# Substitutions in a minibinder against a DUF86 domain-containing protein

The target was a DUF86 domain-containing protein from unclassified Bacteroidota.

Target sequence: MKDKLGDNERIGHMLDAIRDLEIVIGDKNYDEFISTVAERFASVKLFEIIGEASMHISDTLKEQHNTIQWNEIKGMRNILVHEYFGVSYETVYDTYKNYLPVLKQQLLTINI

Starting minibinder: MTAKEVLKEMLKLYFEEKGIDDEALLQAINRVVDAVDDLNDLLRLIEAVGEDLKGNERAEQYVREFREAKAAE

Computed backbone of the complex, before any changes:
């Protein structure tokens, strides 16, 4: 019960960051996305926030919602933090377009 | 002014200069700026936005004042 209340806050942070990513990237194509340094910077930080919050979700909740790819969410953070030649903005954009909508819907199904 | 405050003002000038009328976008980026803990990340972003605003007198003044304040530490 008490772990579930802390989990609610962390899920909320993930959803808030996803909603901010939808504002920052929106319906932009890749060329529009890459054209503004502030949007690139904000997108990277927002994915870091999602990954960091997911690391603090309880094992109990992760087991209850094991269709969510928790290790892949953690990997979002590692992809962006561990860049030898800098950030791969193609990976950031691809993750936003192809994976984030599914994650958002999965997180919304968690009833706490 | 703090680095976060300088950056937010420069982002406002950037949106004005580029004709971007999207308050939700500006607010979302400002929320991200507030979440940054690493001063070096903020400094890099200030410099990058400043380069995009080259020729804007107010933006150049913010960058000069920020650099002068840092040099005096």
């Amino acid at each position: 019960m008490k772990d579930k209340l802390g989990d609610n806050e962390r899920i909320g942070h993930m959803l808030d960051a996803i909603r901010d990513l939808e504002i920052v990237i929106g319906d932009k194509n890749y060329d529009e996305f890459i054209s503004t340094v502030a949007e690139r910077f904000a997108s990277v930080k927002l994915f870091e926030i999602i990954g960091e919050a997911s690391m603090h979700i309880s094992d109990t909740l992760k087991e209850q919602h094991n269709t969510i790819q928790w290790n892949e969410i953690k990997g979002m953070r590692n992809i962006l933090v561990h860049e030898y030649f800098g950030v791969s903005y193609e990976t950031v954009y691809d993750t936003y377009k192809n994976y984030l909508p599914v994650l958002k819907q999965q997180l919304l199904t968690i009833n706490i | 002014m703090t680095a976060k405050e300088v950056l937010k003002e420069m982002l406002k000038l950037y949106f004005e200069e580029k004709g971007i009328d999207d308050e939700a976008l500006l607010q979302a980026i400002n929320r991200v700026v507030d979440a940054v803990d690493d001063l070096n990340d903020l400094l890099r972003l200030i410099e990058a936005v400043g380069e995009d605003l080259k020729g804007n007198e107010r933006a150049e003044q913010y960058v000069r004042e920020f650099r002068e304040a840092k040099a005096a530490e």

Every structure and binding outcome described here came from computational prediction, not from measurement.

## Round 1: Position 48

We begin with glycine in place of the binder's Ala48, which was predicted to leave binding about the same. Alanine, in the third helix, had rested against the target's Val37, and glycine only grazed it. That small methyl contact apparently counted for little. The starting design remained the parent, the design on which the next substitution was made.

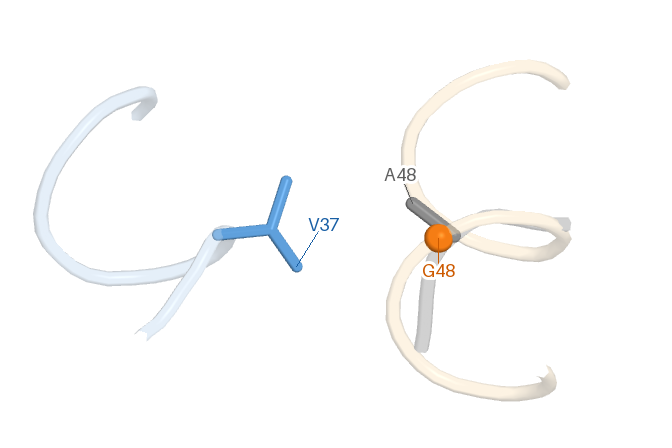
Glycine in place of Ala48 near the target's Val37, with the old side chain gray, the new residue orange and the target blue. Dashes in these pictures mark polar contacts in a single prediction; the description keeps to bonds found in a majority of the models.

## Round 2: Positions 29 and 48

Valine in place of Ile29, together with phenylalanine in place of Ala48, was predicted to boost binding. Isoleucine, in the second helix, had leaned on the target's Ala38, whereas valine only brushed Val24, Ala38 and Ala42. Phe48 scarcely reached the target's Val37.

Notice what happened elsewhere. The binder's Tyr14 left the target's Thr36, settled against Val37 and formed hydrogen bonds to the backbone of Val37 and Ala38. That rearrangement may explain the gain, though neither substitution could be credited alone. Both were carried into the new parent.

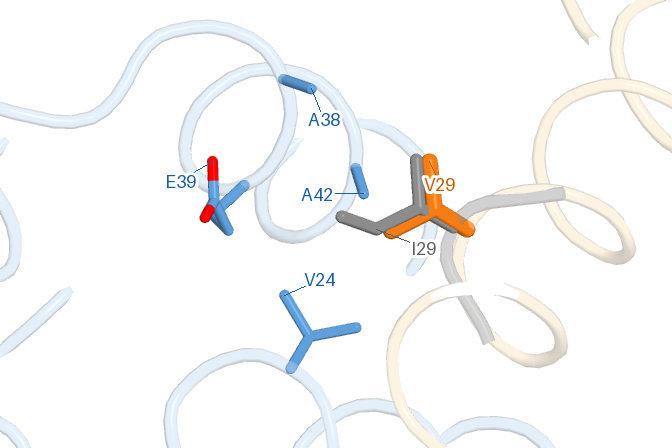
Valine in place of Ile29, with the target's Val24, Ala38, Glu39 and Ala42.

## Round 3: Position 14

Leucine in place of Tyr14 was predicted to diminish binding. From the first helix, tyrosine had lain across the target's Val37, Ala38 and Glu39, hydrogen bonding to all of them. Leucine only skimmed Thr36 on the target. Being shorter and lacking a hydroxyl, it probably could reproduce neither the ring's coverage nor its polar contacts. Tyrosine stayed.

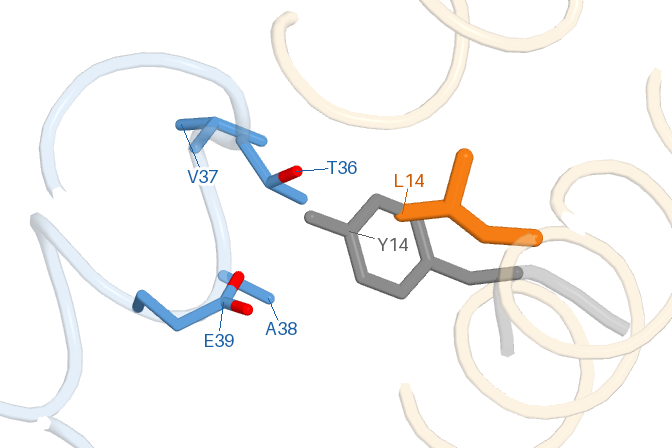
Leucine in place of Tyr14, with the target's Thr36, Val37, Ala38 and Glu39.

## Round 4: Position 52

With asparagine in place of Asp52, predicted binding was diminished. Both side chains sat against the target's Val37 from the third helix, so the local contacts did not explain the result. Farther away, the binder's Tyr14 lost its hold on the target's Ala38 and its hydrogen bond to Glu39, which may have contributed. The parent was kept.

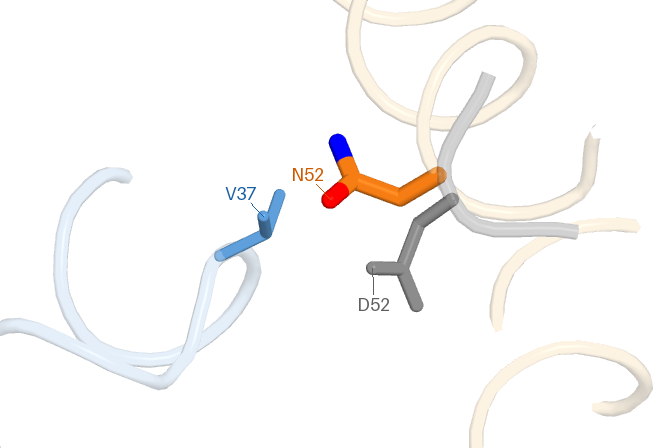
Asparagine in place of Asp52, beside the target's Val37.

## Round 5: Positions 29 and 44

Glutamine in place of Val29 and leucine in place of Arg44 were together predicted to diminish binding sharply. Glutamine made fuller contact with the target's Ala38 than valine had, but brought a polar amide into greasy surroundings. In the third helix, leucine lost arginine's faint contact with the target's Tyr84, and the binder's Tyr14 also gave up its bonds to the target backbone.

Burying an amide without partners is costly, which offers one explanation, but the two effects could not be separated. Neither substitution was retained.

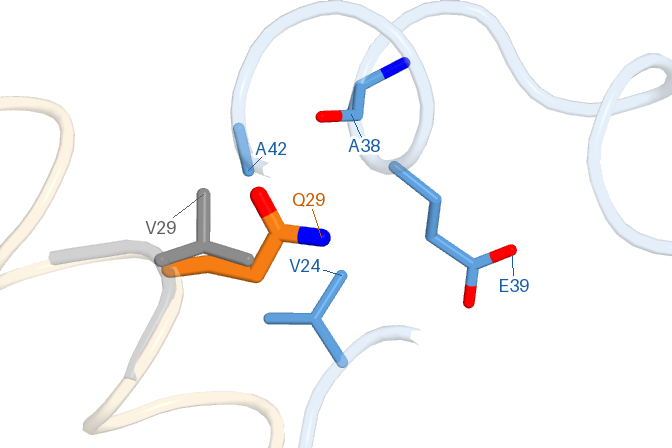
Glutamine in place of Val29, with the target's Val24, Ala38, Glu39 and Ala42.

## Round 6: Position 41

Next came glutamate in place of Asp41, and it was predicted to diminish binding. Aspartate, in the third helix, had hovered at the edge of the target's Phe41 and Tyr84. The longer glutamate formed a salt bridge with the target's Lys45 and a hydrogen bond to Tyr84, but it also approached the target's negatively charged Glu48.

That repulsion may have outweighed the new bonds, as may the loosening of the binder's Tyr14 from the target's Ala38 and Glu39. The lesson is to check every neighbor of a charge. Aspartate stayed.

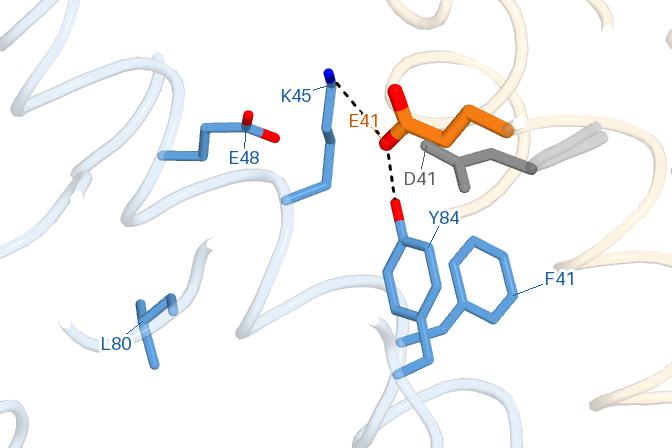
Glutamate in place of Asp41, with the target's Phe41, Lys45, Glu48, Leu80 and Tyr84.

## Round 7: Position 15

Lysine in place of Phe15 diminished binding in the prediction. The ring, in the first helix, had rested on the target's Glu39. You might expect lysine to pair with that acid, but it found no lasting partner on the target. The binder seemed to have traded a useful surface contact for an unused charge, and the parent stood.

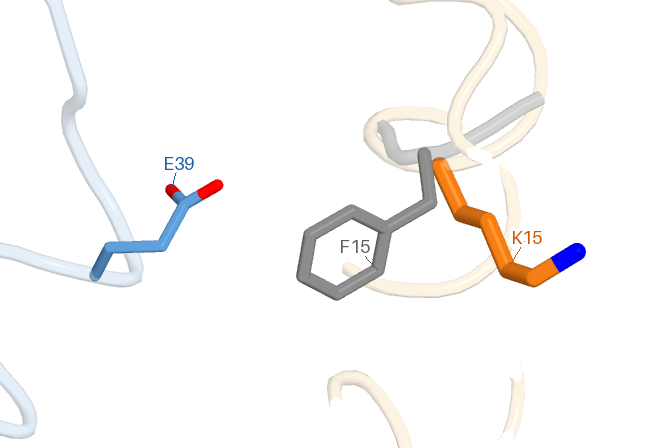
Lysine in place of Phe15, near the target's Glu39.

## Round 8: Position 45

Phenylalanine in place of Leu45 was predicted to boost binding. Leucine, in the third helix, had contacted the target's Phe41. The ring kept that contact and extended to Ala38, while the binder's Phe48 now met the target's Phe41 too. A broader hydrophobic side chain plausibly filled the space that the target's small alanine left beside its aromatic ring. This design became the parent.

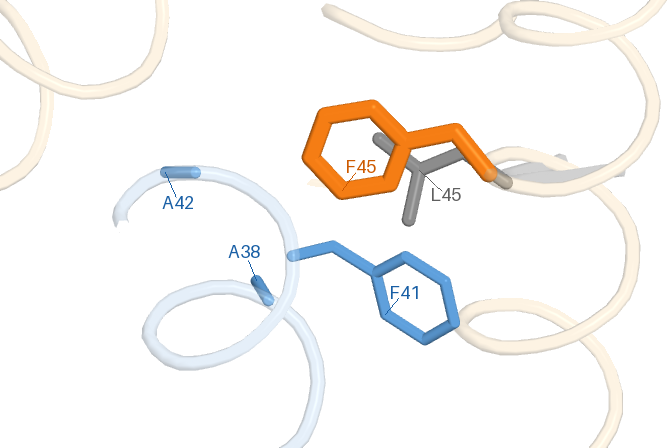
Phenylalanine in place of Leu45, with the target's Ala38, Phe41 and Ala42.

## Round 9: Positions 14 and 48

Pairing asparagine in place of Tyr14 with alanine in place of Phe48 was predicted to diminish binding. Asparagine lost tyrosine's hydrogen bonds and merely grazed the target's Thr36 and Val37. Alanine still met the target's Phe41, as the ring had. Given round 3, the missing tyrosine was the likelier cause, although this pair did not isolate it. Both substitutions were dropped.

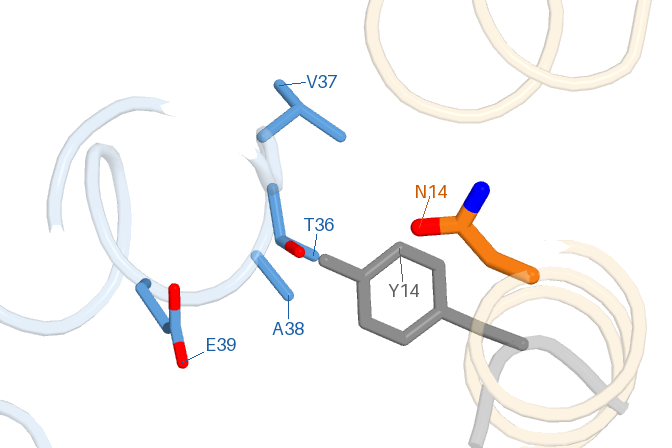
Asparagine in place of Tyr14, with the target's Thr36, Val37, Ala38 and Glu39.

## Round 10: Position 14

Methionine in place of Tyr14 was also predicted to diminish binding. It made only glancing contact with the target's Thr36, Val37 and Ala38, and none of tyrosine's hydrogen bonds survived. Neither a branched nor a flexible hydrophobic chain had now sufficed, suggesting that the site needed the ring, the hydroxyl or both. The parent was unchanged.

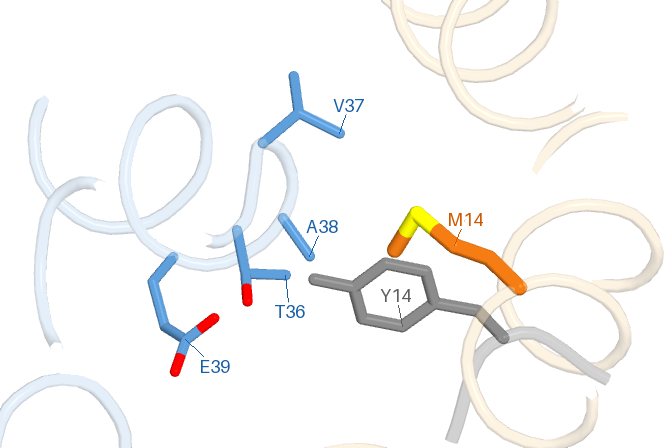
Methionine in place of Tyr14, with the target's Thr36, Val37, Ala38 and Glu39.

## Round 11: Position 49

Tryptophan in place of Val49 was predicted to diminish binding greatly. Valine, in the third helix, had only just reached the target's Val37 and Ala38. Tryptophan pressed against Val37 and Phe41, while the binder's Tyr14 lost its hydrogen bonds to the target's Ala38 and Glu39. The large, rigid indole may have disturbed the fit of the surrounding helices despite making more contact itself. It was not carried forward.

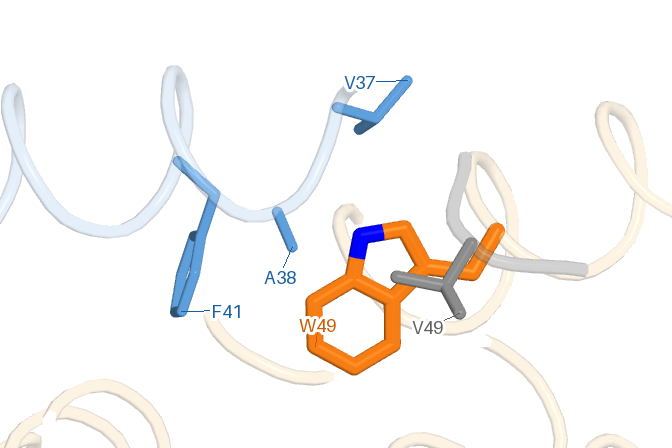
Tryptophan in place of Val49, with the target's Val37, Ala38 and Phe41.

## Round 12: Positions 30 and 48

Phenylalanine in place of Asn30, with glycine in place of Phe48, left predicted binding essentially unchanged. Position 30, in the second helix, had no consistent contact with the target before or after. Glycine gave up the ring's contact with the target's Phe41, keeping only a light touch there and on Val37. Either both substitutions mattered little or their effects canceled. The parent was kept.

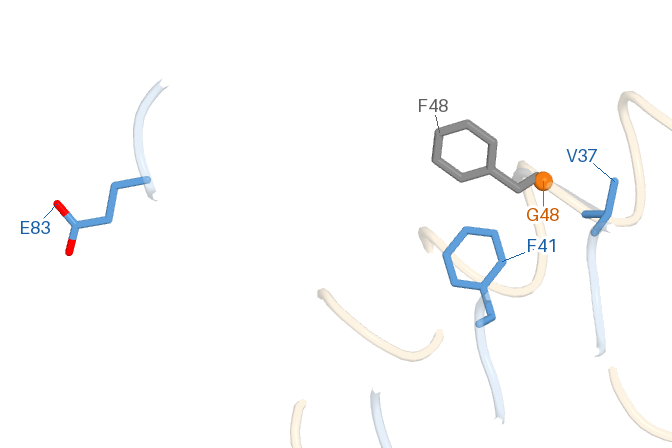
Glycine in place of Phe48, with the target's Val37, Phe41 and Glu83.

## Round 13: Position 48

Glycine in place of Phe48, this time alone, was predicted to have no clear effect on binding. Again a ring against the target's Phe41 gave way to faint contacts with Val37 and Phe41. The ring therefore seemed dispensable in this parent, and position 30 had probably been neutral too. This also hinted, without proving it, that Val29 drove the gain in round 2. With no improvement, Phe48 stayed.

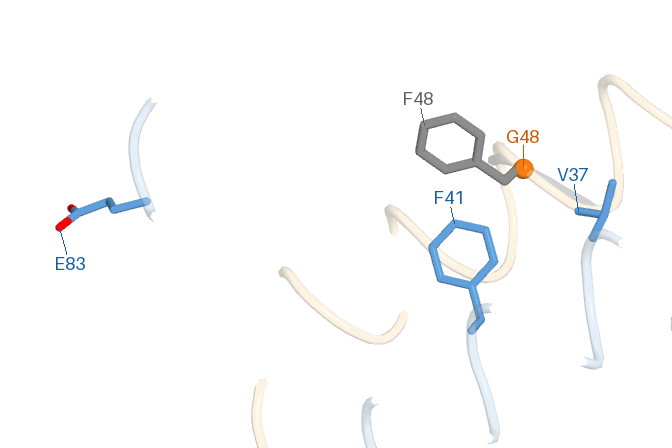
Glycine in place of Phe48 as a single substitution, with the target's Val37, Phe41 and Glu83.

## Round 14: Position 52

With threonine in place of Asp52, binding was predicted to hold steady. Threonine sat against the target's Val37 as aspartate had, and the binder's Lys18 gained a salt bridge to the target's Glu39. A negative charge was apparently not required at position 52, so charge loss alone was a poor explanation for round 4. The parent retained aspartate.

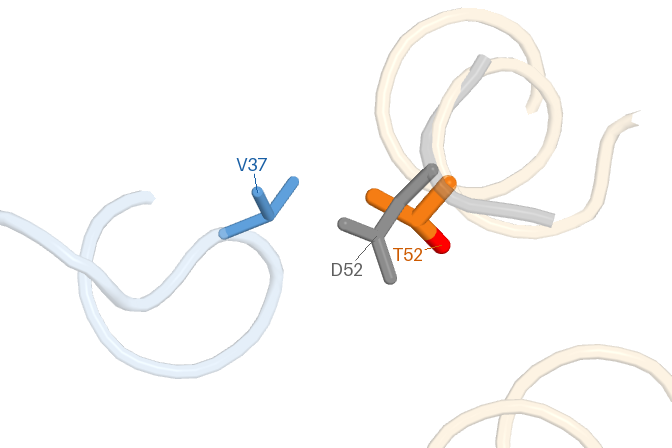
Threonine in place of Asp52, beside the target's Val37.

## Round 15: Position 24

Phenylalanine in place of the binder's Ala24 made little difference to predicted binding. From the second helix, both residues only brushed the target's Ile23. The added hydrophobic surface presumably found nothing to bury itself against, and the substitution was set aside.

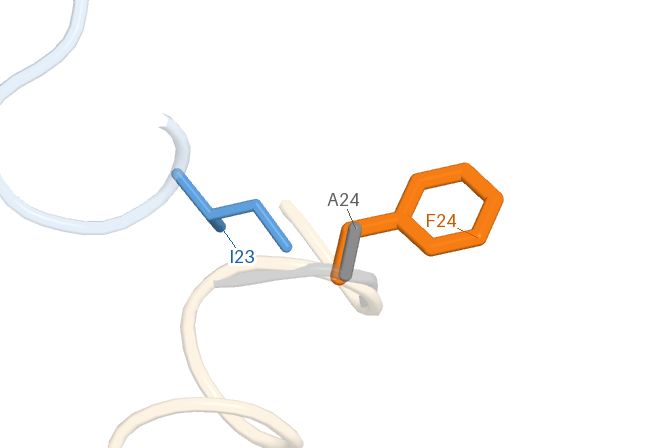
Phenylalanine in place of Ala24, near the target's Ile23.

## Round 16: Position 49

Methionine in place of Val49 was predicted to boost binding. It turned valine's marginal contact with the target's Val37 into a firm one, and the binder's Val32 gained contact with the target's Phe41. A slender, flexible chain could plausibly reach across the gap without the crowding suspected for tryptophan.

Notice that the binder's Tyr14 shifted toward the target's Thr36 and lost its hydrogen bonds to Ala38 and Glu39. Those bonds were evidently not essential, so their loss could not fully explain earlier setbacks. This design became the parent.

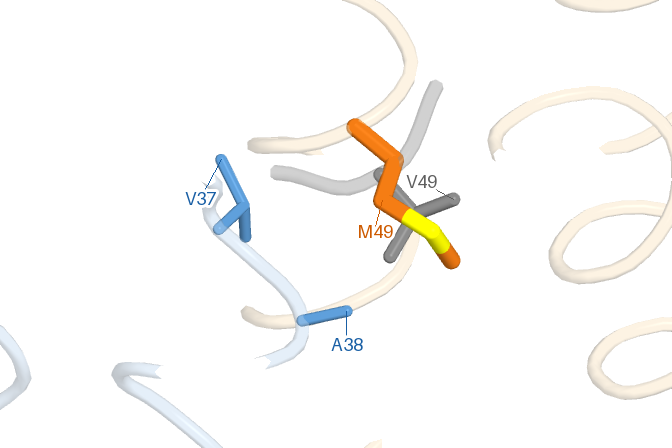
Methionine in place of Val49, with the target's Val37 and Ala38.

## Round 17: Positions 32 and 49

Isoleucine in place of Val32, combined with phenylalanine in place of Met49, was predicted to diminish binding severely. Valine, in the second helix, had nestled among the target's Phe41, Ala42, Lys45 and Leu46, and methionine had lain against Val37. The variant could not be placed reliably on the target, so its contacts were unknown. Extra bulk at either site may have spoiled the fit, and neither substitution was kept.

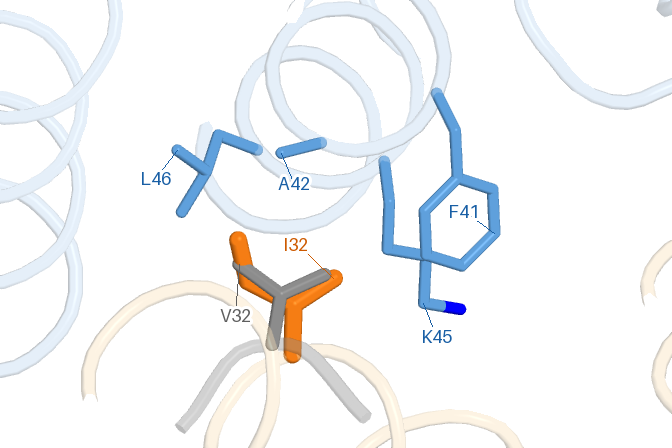
Isoleucine in place of Val32, with the target's Phe41, Ala42, Lys45 and Leu46.

## Round 18: Position 20

Alanine in place of Ile20 was predicted to diminish binding. Isoleucine, in a binder loop, had lightly touched the target's Thr36, and alanine lost that contact. The binder's Tyr14 moved from the target's Thr36 toward Glu39, and its Val32 parted from the target's Phe41. Isoleucine may have helped position the neighboring helices, since its direct contact seemed too faint to explain the loss. The parent stood.

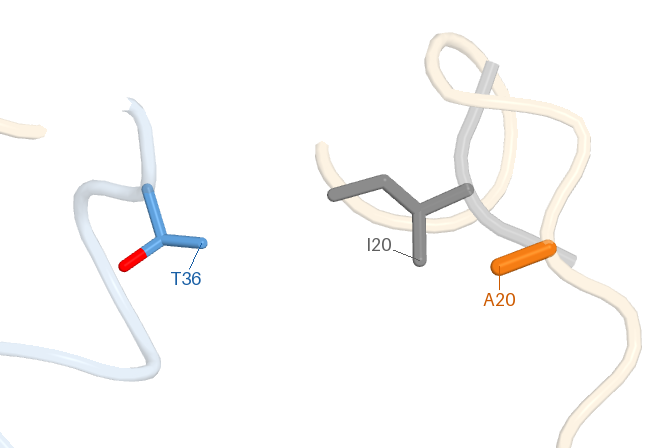
Alanine in place of Ile20, near the target's Thr36.

## What the predictions favored against this target

The best design was the parent from round 16, carrying Val29, Phe45, Phe48 and Met49. It was predicted to bind far better than the starting design, and its interface was modelled with confidence.

Final sequence: MTAKEVLKEMLKLYFEEKGIDDEALLQAVNRVVDAVDDLNDLLRFIEFMGEDLKGNERAEQYVREFREAKAAE

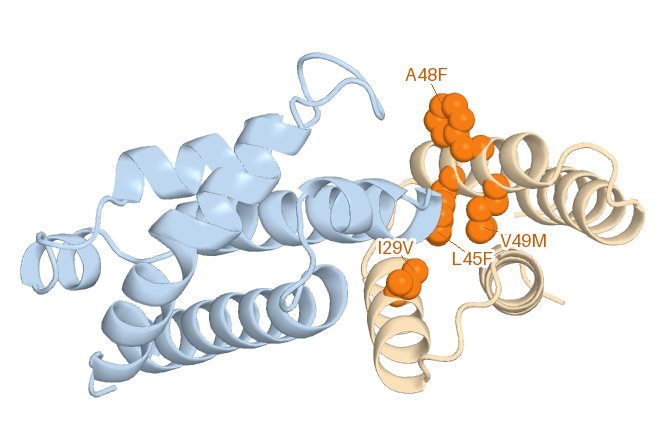
The whole final complex, with the target pale blue, the binder pale orange and the side chains that differ from the start as orange spheres.

The predictions favored close hydrophobic coverage of the target's helical patch around Val37, Ala38 and Phe41. On the binder, that meant an aromatic ring at 45, flexible methionine at 49, and tyrosine at 14, lying over the target's Thr36 and Val37 and bonding to its backbone. Compact valines at 29 and 32 belonged to the best design, though neither was tested alone. Phe15 and Ile20 were worth keeping, whereas positions 24, 30 and 48 appeared tolerant.

Around that center, the binder's Leu25 and Ala28 covered the target's Val24 and Ile23, and its Arg44 and Phe48 met the target's Tyr84. Salt bridges joined the binder's Arg31 to the target's Asp20, and its Asp41 to the target's Lys45.

The predictions disfavored the smaller replacements for Tyr14, tryptophan at 49, asparagine at 52 and a longer acid at 41 that approached the target's Glu48. They also cautioned against the pairs that put a polar residue at 29 or added bulk at 32 and 49. Above all, they favored side chains sized to the available space, since additional contacts alone did not reliably boost predicted binding.